Tuning a minibinder against a cyanobacterial enzyme

The starting design is a 65-residue minibinder with three helices, set against a secondary thiamine-phosphate synthase enzyme from Cyanobacteriota. Every structure and binding effect described here is predicted by computation, not measured.

Target sequence: MIRHELDVPTRGKGFTRLDPMINRWLTGTGIGEGALHLTCLHTSASLTINENADPRVLEDLANWMDRVVPRDHPYRHRDEGPDDMPAHIRTALTAQTMTLSLARGQLWLGTWQALYLWEHRDAPHQRRIACQLIGEQDSAAQQATQLNEDILKRHDPEAWARDGGVETEVDLMVDRLHDITSD

Starting binder: GLSKEEALYYFKAIVKFFKEKGYSVSNEDDIEVLEYLVRQIAYDNGSEELADLFNEYVDELAASR

The predicted pose of the binder on its target:
Amino acid sequence: MIRHELDVPTRGKGFTRLDPMINRWLTGTGIGEGALHLTCLHTSASLTINENADPRVLEDLANWMDRVVPRDHPYRHRDEGPDDMPAHIRTALTAQTMTLSLARGQLWLGTWQALYLWEHRDAPHQRRIACQLIGEQDSAAQQATQLNEDILKRHDPEAWARDGGVETEVDLMVDRLHDITSD
Amino acid sequence: GLSKEEALYYFKAIVKFFKEKGYSVSNEDDIEVLEYLVRQIAYDNGSEELADLFNEYVDELAASR
Repeated sequence: MIRHELDVPTRGKGFTRLDPMINRWLTGTGIGEGALHLTCLHTSASLTINENADPRVLEDLANWMDRVVPRDHPYRHRDEGPDDMPAHIRTALTAQTMTLSLARGQLWLGTWQALYLWEHRDAPHQRRIACQLIGEQDSAAQQATQLNEDILKRHDPEAWARDGGVETEVDLMVDRLHDITSD
Repeated sequence: GLSKEEALYYFKAIVKFFKEKGYSVSNEDDIEVLEYLVRQIAYDNGSEELADLFNEYVDELAASR
């Protein structure tokens, strides 16, 4: 069992994609096959798996939720602003926990699926998601880590400054990737 | 950012290194090692886009066998 906590900034009502940051974290765990259990640690934000291709799907979903849970209803709980009780209701109507399968060290999602955090408050928030991962360590991940370390040992930036020095495509690739991704 | 042509160039360099270390792209277990390797390299350089591209290239390499 591996425990982790995501800290997810939101920009107000809407969807924040979670699967990329989760897959980045999963790469460091060495787990190949397993299950990831998620709990959204808030009463005003929730989880959903939905379409990742046509943005109108999420727009229609958000507009539908706005009609079903309106701000201008006379809720008794109104001390924390007009969007607070609607956010609680929207969270109650949607998923607060979710379990996803892992395959080959990544979330097992269909081509058109992404995992989203659904923020229900108007203002930006910082949202916490508890992660509990159960699965099998994959020896392929450990072998890959060793190979990656071997690549780093062969890095020699002075070799690239000298014409006719060490010329491996791997050394060029490491230097080029660092230059491009460091911006 | 990194172009698809540049990403492919670097993927081929990784595969060349992988073969030099005695691994085979014709071996199913070794392909799994390659998949983890390219993913780790992409994330070490802070690029989720590169990780996605490398995953696609591994899938294409595996399918072309």

The binder's first helix lays Tyr10, Ile14, Phe17 and Phe18 across a largely nonpolar target surface that includes Leu147, Ile151, Met173 and Leu177. Its second helix follows the target helix from Ala140 to Asn148, also reaching the target's Arg104 loop and the helix bearing Arg24 and Thr27. The third contributes little contact. Each candidate carries substitutions in the binder and is compared with the parent sequence, meaning the best design so far.

The first candidate changes lysine 12 to tyrosine, lysine 16 to asparagine and tyrosine 23 to threonine. It scores far below the parent sequence, and its placement on the target is uncertain. The lysines had little or no contact, but Tyr23 hydrogen-bonded to target Gln143 and covered Leu147. Threonine may be too short to do either job.

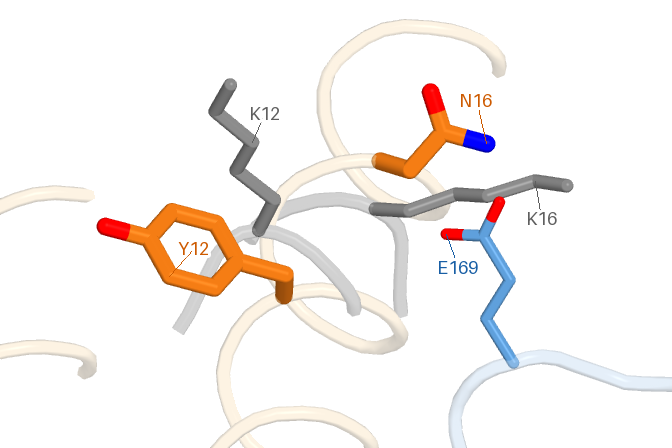
Lysine 16 to asparagine and lysine 12 to tyrosine, overlaid on the earlier pose, with old side chains gray, new ones orange and target Glu169 blue. Throughout, dashed lines are the polar contacts of just the one model drawn; the discussion ignores those that don't recur across predictions.

Changing leucine 37 to lysine and glutamine 40 to serine is predicted to weaken binding greatly, again leaving no reliable pose. Leu37 sat against target Ala144, Leu147 and Asn148, while Gln40 hydrogen-bonded to Ala141 and Thr145. A charge in that snug spot and a shortened neighbor could both be costly.

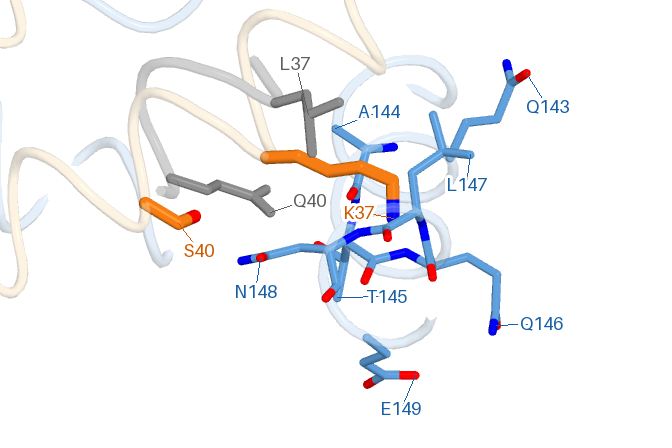
Glutamine 40 to serine and leucine 37 to lysine, overlaid on the earlier pose beside target residues Gln143 to Glu149.

Next come glutamate 32 to aspartate, glutamate 35 to glutamine and tyrosine 36 to glutamine. Predicted binding is weaker. Asp32 gains a salt bridge to target Arg104, but position 35 loses its own. Gln36 keeps the hydrogen bond to target Asp138 while letting go of Gly105, which suggests that the tyrosine's size and reach matter too.

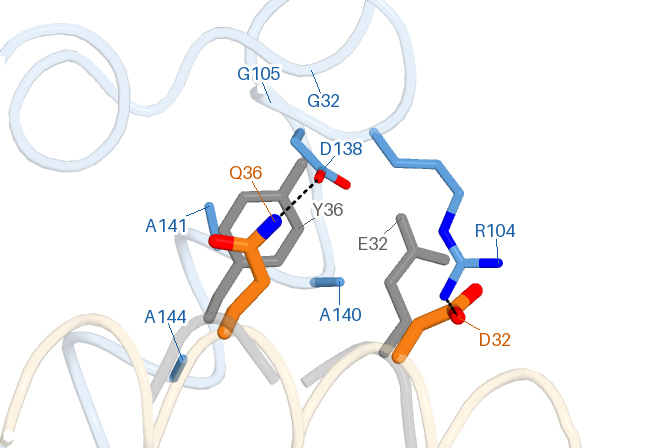
Tyrosine 36 to glutamine and glutamate 32 to aspartate, with target Arg104, Gly105, Asp138 and Ala140.

A candidate combining leucine 2 to lysine, tyrosine 36 to asparagine and aspartate 44 to asparagine scores well below the parent sequence. Asn36 still touches target Ala140 and Ala141 but lacks the tyrosine's hydrogen bonds to Gly105 and Asp138. Position 2 leaves target Ile180, and position 44 loses its bond to Asn148, so the cost may be shared.

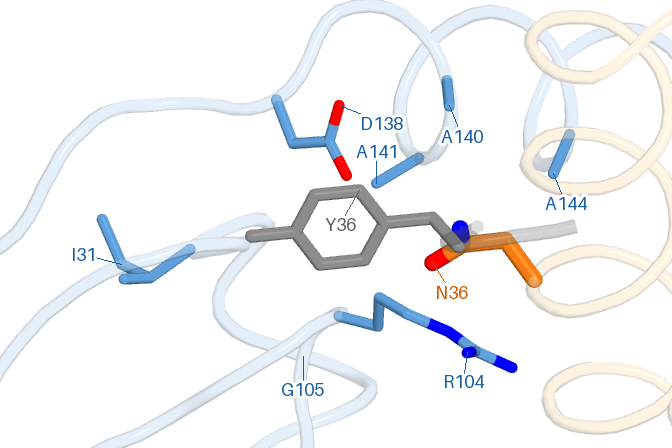
Tyrosine 36 to asparagine among target Gly105, Asp138, Ala140 and Ala141.

With glutamate 35 to lysine and leucine 37 to glycine, the predicted effect is strongly negative. The salt bridge to target Arg104 becomes a meeting of positive charges. Gly37 makes a backbone hydrogen bond to target Asn148, but it has no side chain to fill the leucine's space, and glycine tends to loosen helices.

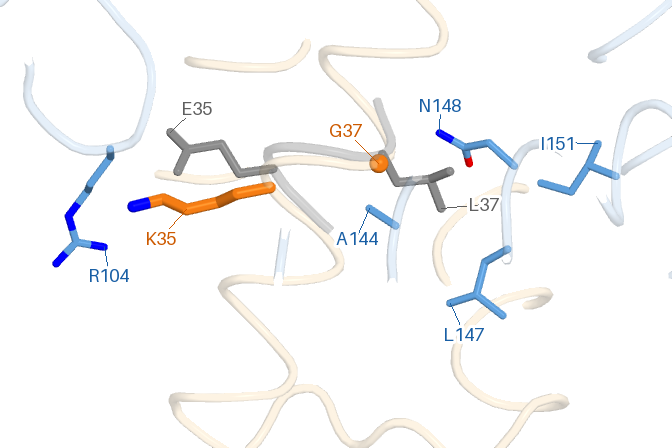
Leucine 37 to glycine and glutamate 35 to lysine, with target Arg104, Ala144, Leu147 and Asn148.

Glutamate 20 to asparagine, lysine 21 to alanine and glutamate 35 to glutamine together leave predicted binding about the same. Position 20 is peripheral either way. Ala21 gives up a salt bridge to target Asp150, and Gln35 trades its salt bridge with target Arg104 for a hydrogen bond. Neither charge pair appears essential here. The parent sequence stays.

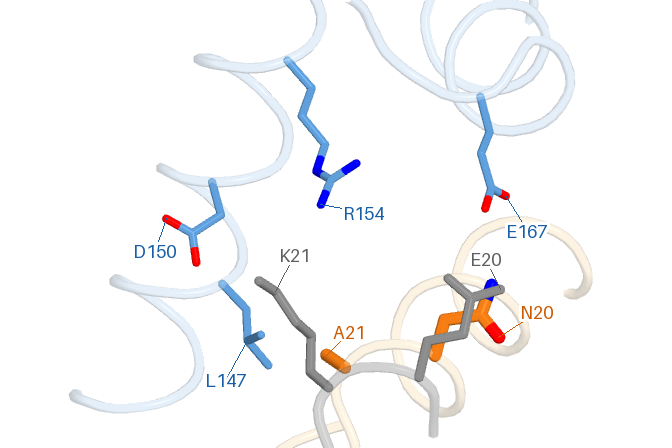
Lysine 21 to alanine and glutamate 20 to asparagine, near target Leu147, Asp150, Arg154 and Glu167.

The pair aspartate 29 to lysine and glutamine 40 to methionine is predicted to strengthen binding. Position 29 has no lasting contact before or after. Met40 gives up the glutamine's hydrogen bonds and nestles against target Ala141, Ala144 and Thr145. A flexible nonpolar chain plausibly suits these methyl-bearing residues and costs less to pull out of water, though Lys29 may also contribute. Both substitutions enter the parent sequence.

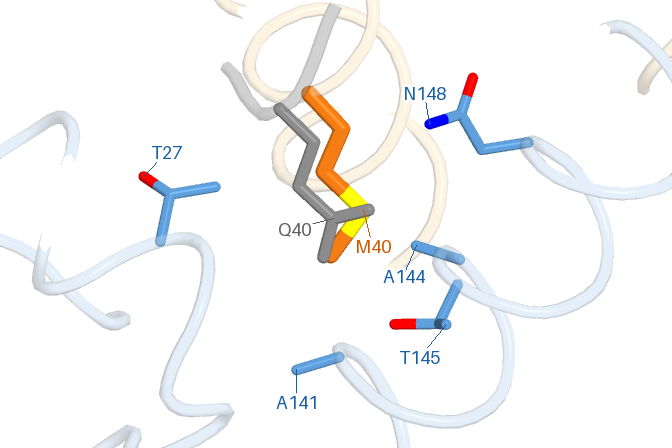
Glutamine 40 to methionine, with target Thr27, Ala141, Ala144, Thr145 and Asn148.

On this new background, leucine 37 to phenylalanine with glutamate 48 to aspartate scores about level. The ring extends position 37's reach to target Ala144 and Ile151, and Asp48 forms a salt bridge with target Arg24. However, binder Phe17 loses touch with target Leu147, so the gains may be offset. Neither substitution is kept.

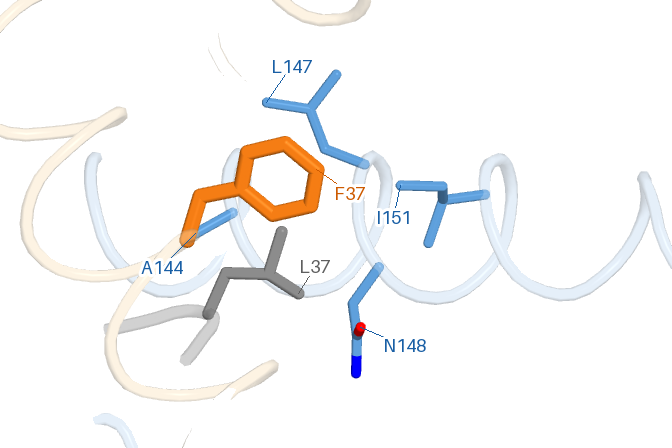
Leucine 37 to phenylalanine against target Ala144, Leu147, Asn148 and Ile151.

Another candidate makes leucine 8 to glutamate, isoleucine 41 to valine and aspartate 44 to asparagine, and it scores above the parent sequence. The binder shifts on the target. Asn44 retains the hydrogen bond to target Asn148 and adds contact with Leu152, Val41 only grazes the surface, and position 8 stays clear of it. A neutral amide may sit more comfortably beside leucine, but Asn44 also appeared in an earlier, much weaker candidate, so its share is unclear. All three are carried forward.

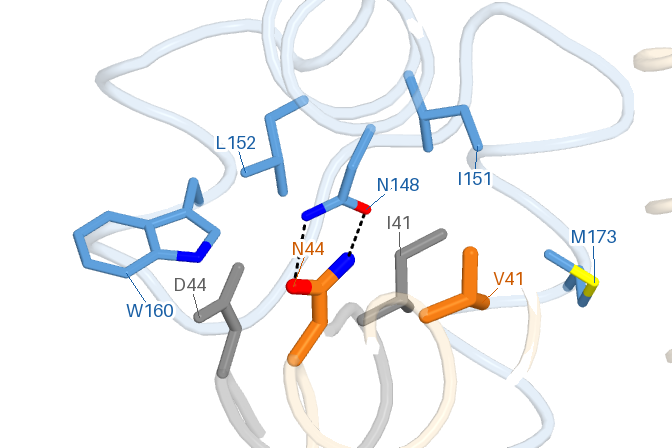
Isoleucine 41 to valine and aspartate 44 to asparagine, near target Asn148, Ile151, Leu152 and Met173.

Tyrosine 43 to phenylalanine plus asparagine 45 to phenylalanine is predicted to impair binding. Without the hydroxyl, ring 43 still meets target Arg24 but loses Thr27. Asn45 only brushed the target in the parent sequence, and Phe45 finds no stable partner, so the added nonpolar bulk seems to buy nothing.

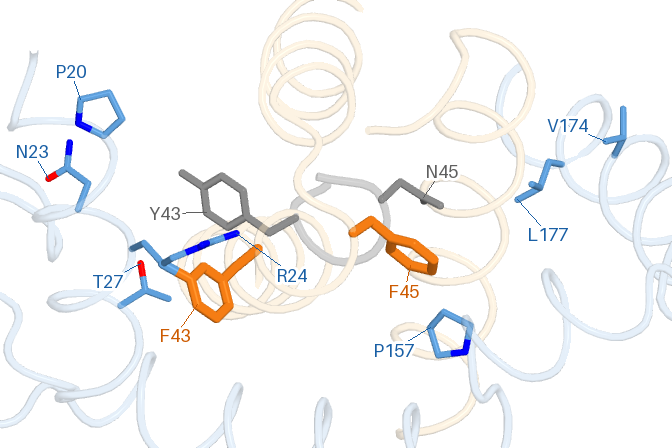
Asparagine 45 and tyrosine 43 each changed to phenylalanine, with target Arg24, Thr27, Val174 and Leu177.

After serine 3 to threonine and asparagine 27 to serine, predicted binding is essentially unchanged. Both are mild swaps in binder loops that make no sustained contact with the target. The parent sequence is retained.

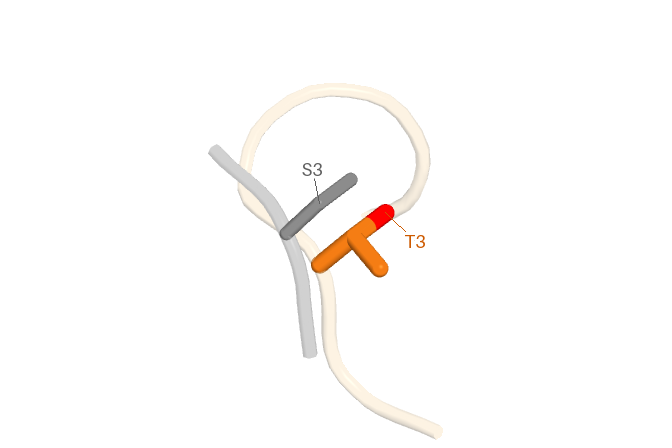
Serine 3 to threonine, with the old binder overlaid on the new pose and no target residue near enough to draw.

For glutamate 35 to arginine, leucine 37 to phenylalanine and asparagine 55 to aspartate, predicted binding is much weaker. Arg35 puts a positive charge beside target Arg104, and Asp55 loses the asparagine's hydrogen bond to target Gln106. Phe37 makes the same contacts as when it was tolerated, so suspicion falls on the other two.

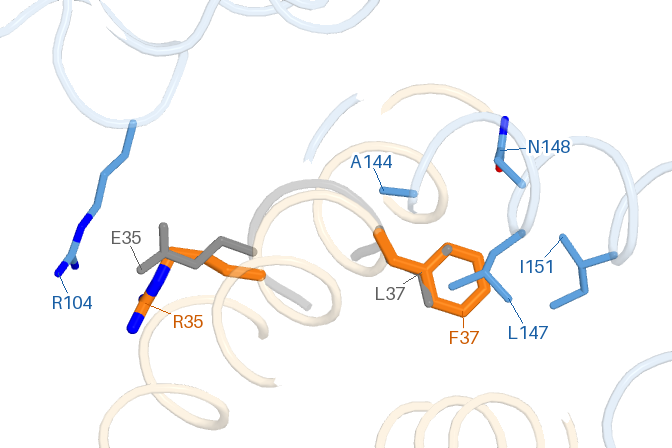
Leucine 37 to phenylalanine and glutamate 35 to arginine, with target Arg104, Leu147, Asn148 and Ile151.

Leucine 37 to phenylalanine and glutamate 48 to aspartate return as a pair on the updated parent sequence, and the predicted effect is neutral. The wider ring contact and the salt bridge to target Arg24 recur, as does binder Phe17's separation from target Leu147. The pair is not adopted. Binder Asn55 also loses its bond to target Gln106 here, suggesting that this bond is dispensable.

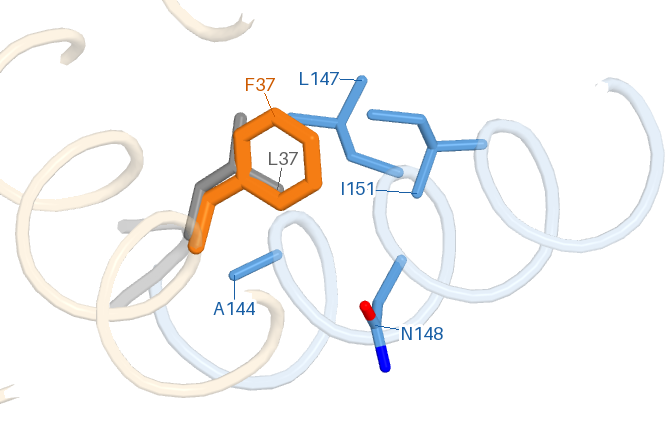
Leucine 37 to phenylalanine beside target Ala144, Leu147, Asn148 and Ile151.

Substituting phenylalanine 17 to asparagine and tyrosine 43 to leucine is predicted to impair binding severely. Phe17 spanned target Leu147, Ile151, Arg154 and Val170, whereas the small, polar Asn17 reaches only Ile151. Leu43 exchanges target Thr27 for Asn23. The binder moves, and its Tyr10 and Phe18 lose contacts too, as though the removed rings had helped hold it in place.

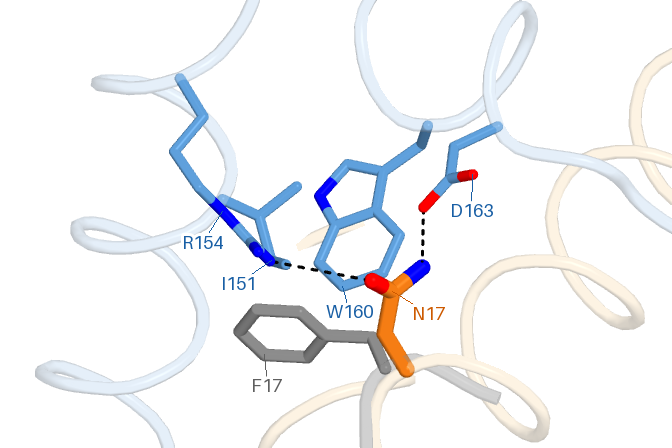
Phenylalanine 17 to asparagine near target Ile151 and Arg154, with the old binder overlaid on the new pose.

Valine 33 to tryptophan with arginine 39 to asparagine scores far below the parent sequence and cannot be placed with confidence. Val33 fitted against target Ala140, Gln143 and Ala144, where tryptophan probably lacks room. Asparagine may also be too short to reproduce Arg39's hydrogen bonds to target Gln106 and the Arg104 backbone.

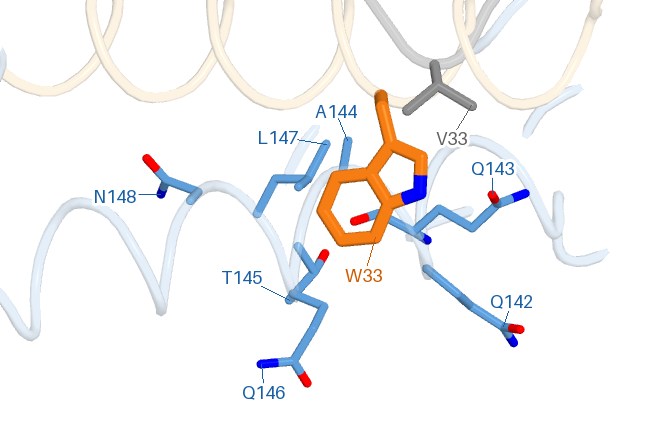
Valine 33 to tryptophan, overlaid on the earlier pose beside target residues Gln142 to Asn148.

The predicted effect of glutamate 35 to asparagine and tyrosine 43 to tryptophan is sharply negative. Asn35 hydrogen-bonds to target Arg104 in place of the salt bridge, and Trp43 still lies against target Arg24 and Thr27. Those modest changes hardly explain the drop, although binder Tyr36 also loses its hydrogen bond to target Gly105.

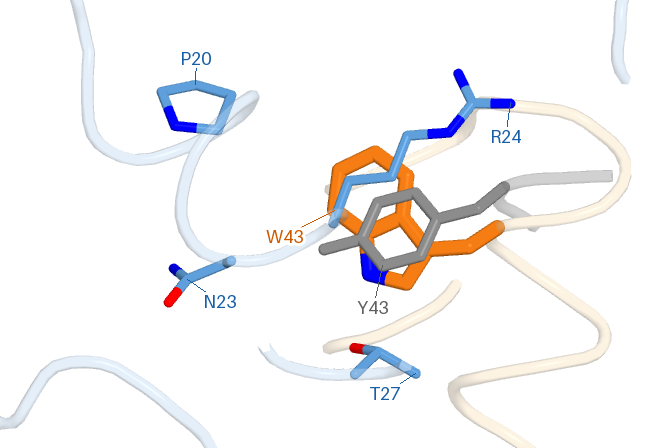
Tyrosine 43 to tryptophan, with target Pro20, Asn23, Arg24 and Thr27.

Leucine 2 to tyrosine, tyrosine 43 to aspartate and glutamate 48 to aspartate together are predicted to weaken binding. The pose moves, and the three positions lose contact with target Ile180, Thr27 and Pro20, respectively. Asp48 again pairs with target Arg24, but that attraction apparently cannot make up for the lost packing.

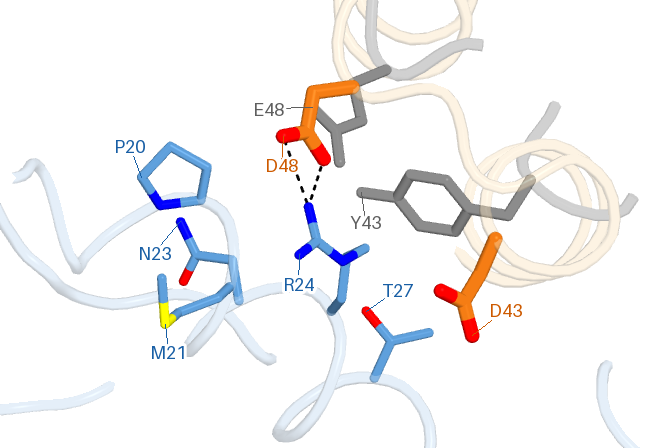
Tyrosine 43 to aspartate and glutamate 48 to aspartate, near target Pro20, Arg24 and Thr27.

With arginine 39 to glutamine and methionine 40 to glutamine, predicted binding is far weaker. Gln39 keeps the bond to the target's Arg104 backbone but loses the one to Gln106, and binder Tyr36 detaches from target Gly105. Restoring Gln40 brings back hydrogen bonds to target Thr145 without rescuing the candidate. That fits a preference for methionine, though position 39 could account for the loss.

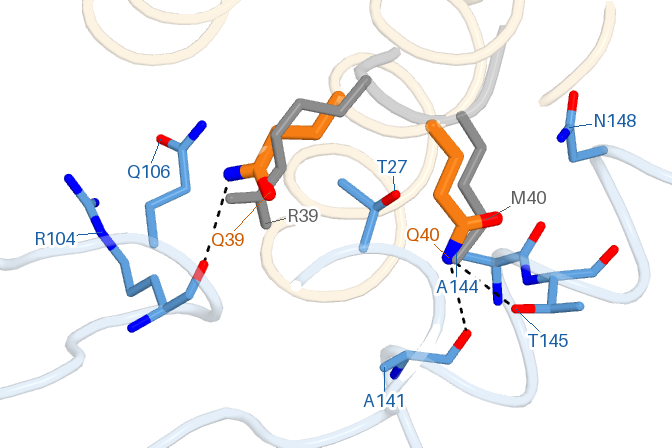
Methionine 40 and arginine 39 each changed to glutamine, with target Arg104, Gln106, Ala144 and Thr145.

The best design overall is the one that combines leucine 8 to glutamate, aspartate 29 to lysine, glutamine 40 to methionine, isoleucine 41 to valine and aspartate 44 to asparagine. It scores above the starting design, with a confidently predicted interface.

Final binder: GLSKEEAEYYFKAIVKFFKEKGYSVSNEKDIEVLEYLVRMVAYNNGSEELADLFNEYVDELAASR

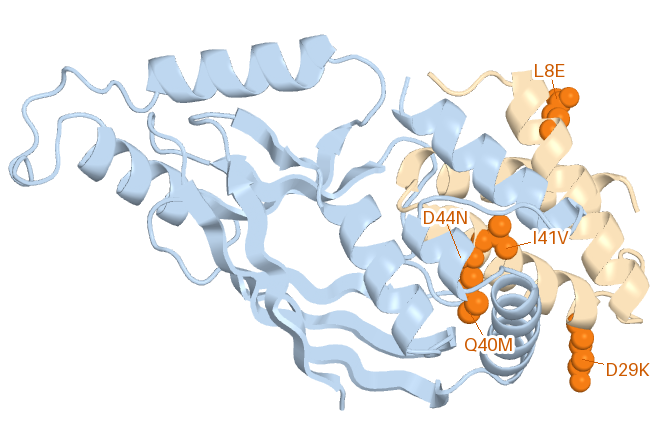
The final complex, with the target pale blue, the binder pale orange and side chains that differ from the start as orange spheres.

Since substitutions always came in groups, the preferences at individual positions are inferences. The predictions favor a well-filled, mostly nonpolar center: binder Phe17 over target Leu147 and Ile151, a compact Val33 against Ala140 and Ala144, leucine or phenylalanine at 37, and methionine at 40 beside Ala144 and Thr145. Binder Tyr10, Ile14 and Phe18 extend this surface but were never varied.

Around that center, the predictions favor side chains that both cover surface and offer polar groups. These are binder Tyr23 at target Gln143, Tyr36 between Gly105 and Asp138, Arg39 at Gln106, Tyr43 over Arg24 and Thr27, and perhaps Asn44 at Asn148. Binder position 35 suits glutamate and can tolerate glutamine. The predictions argue against a positive charge there, facing target Arg104, and against bulk at binder position 33, lysine or glycine at 37, and replacing the contacting aromatic rings with small polar side chains.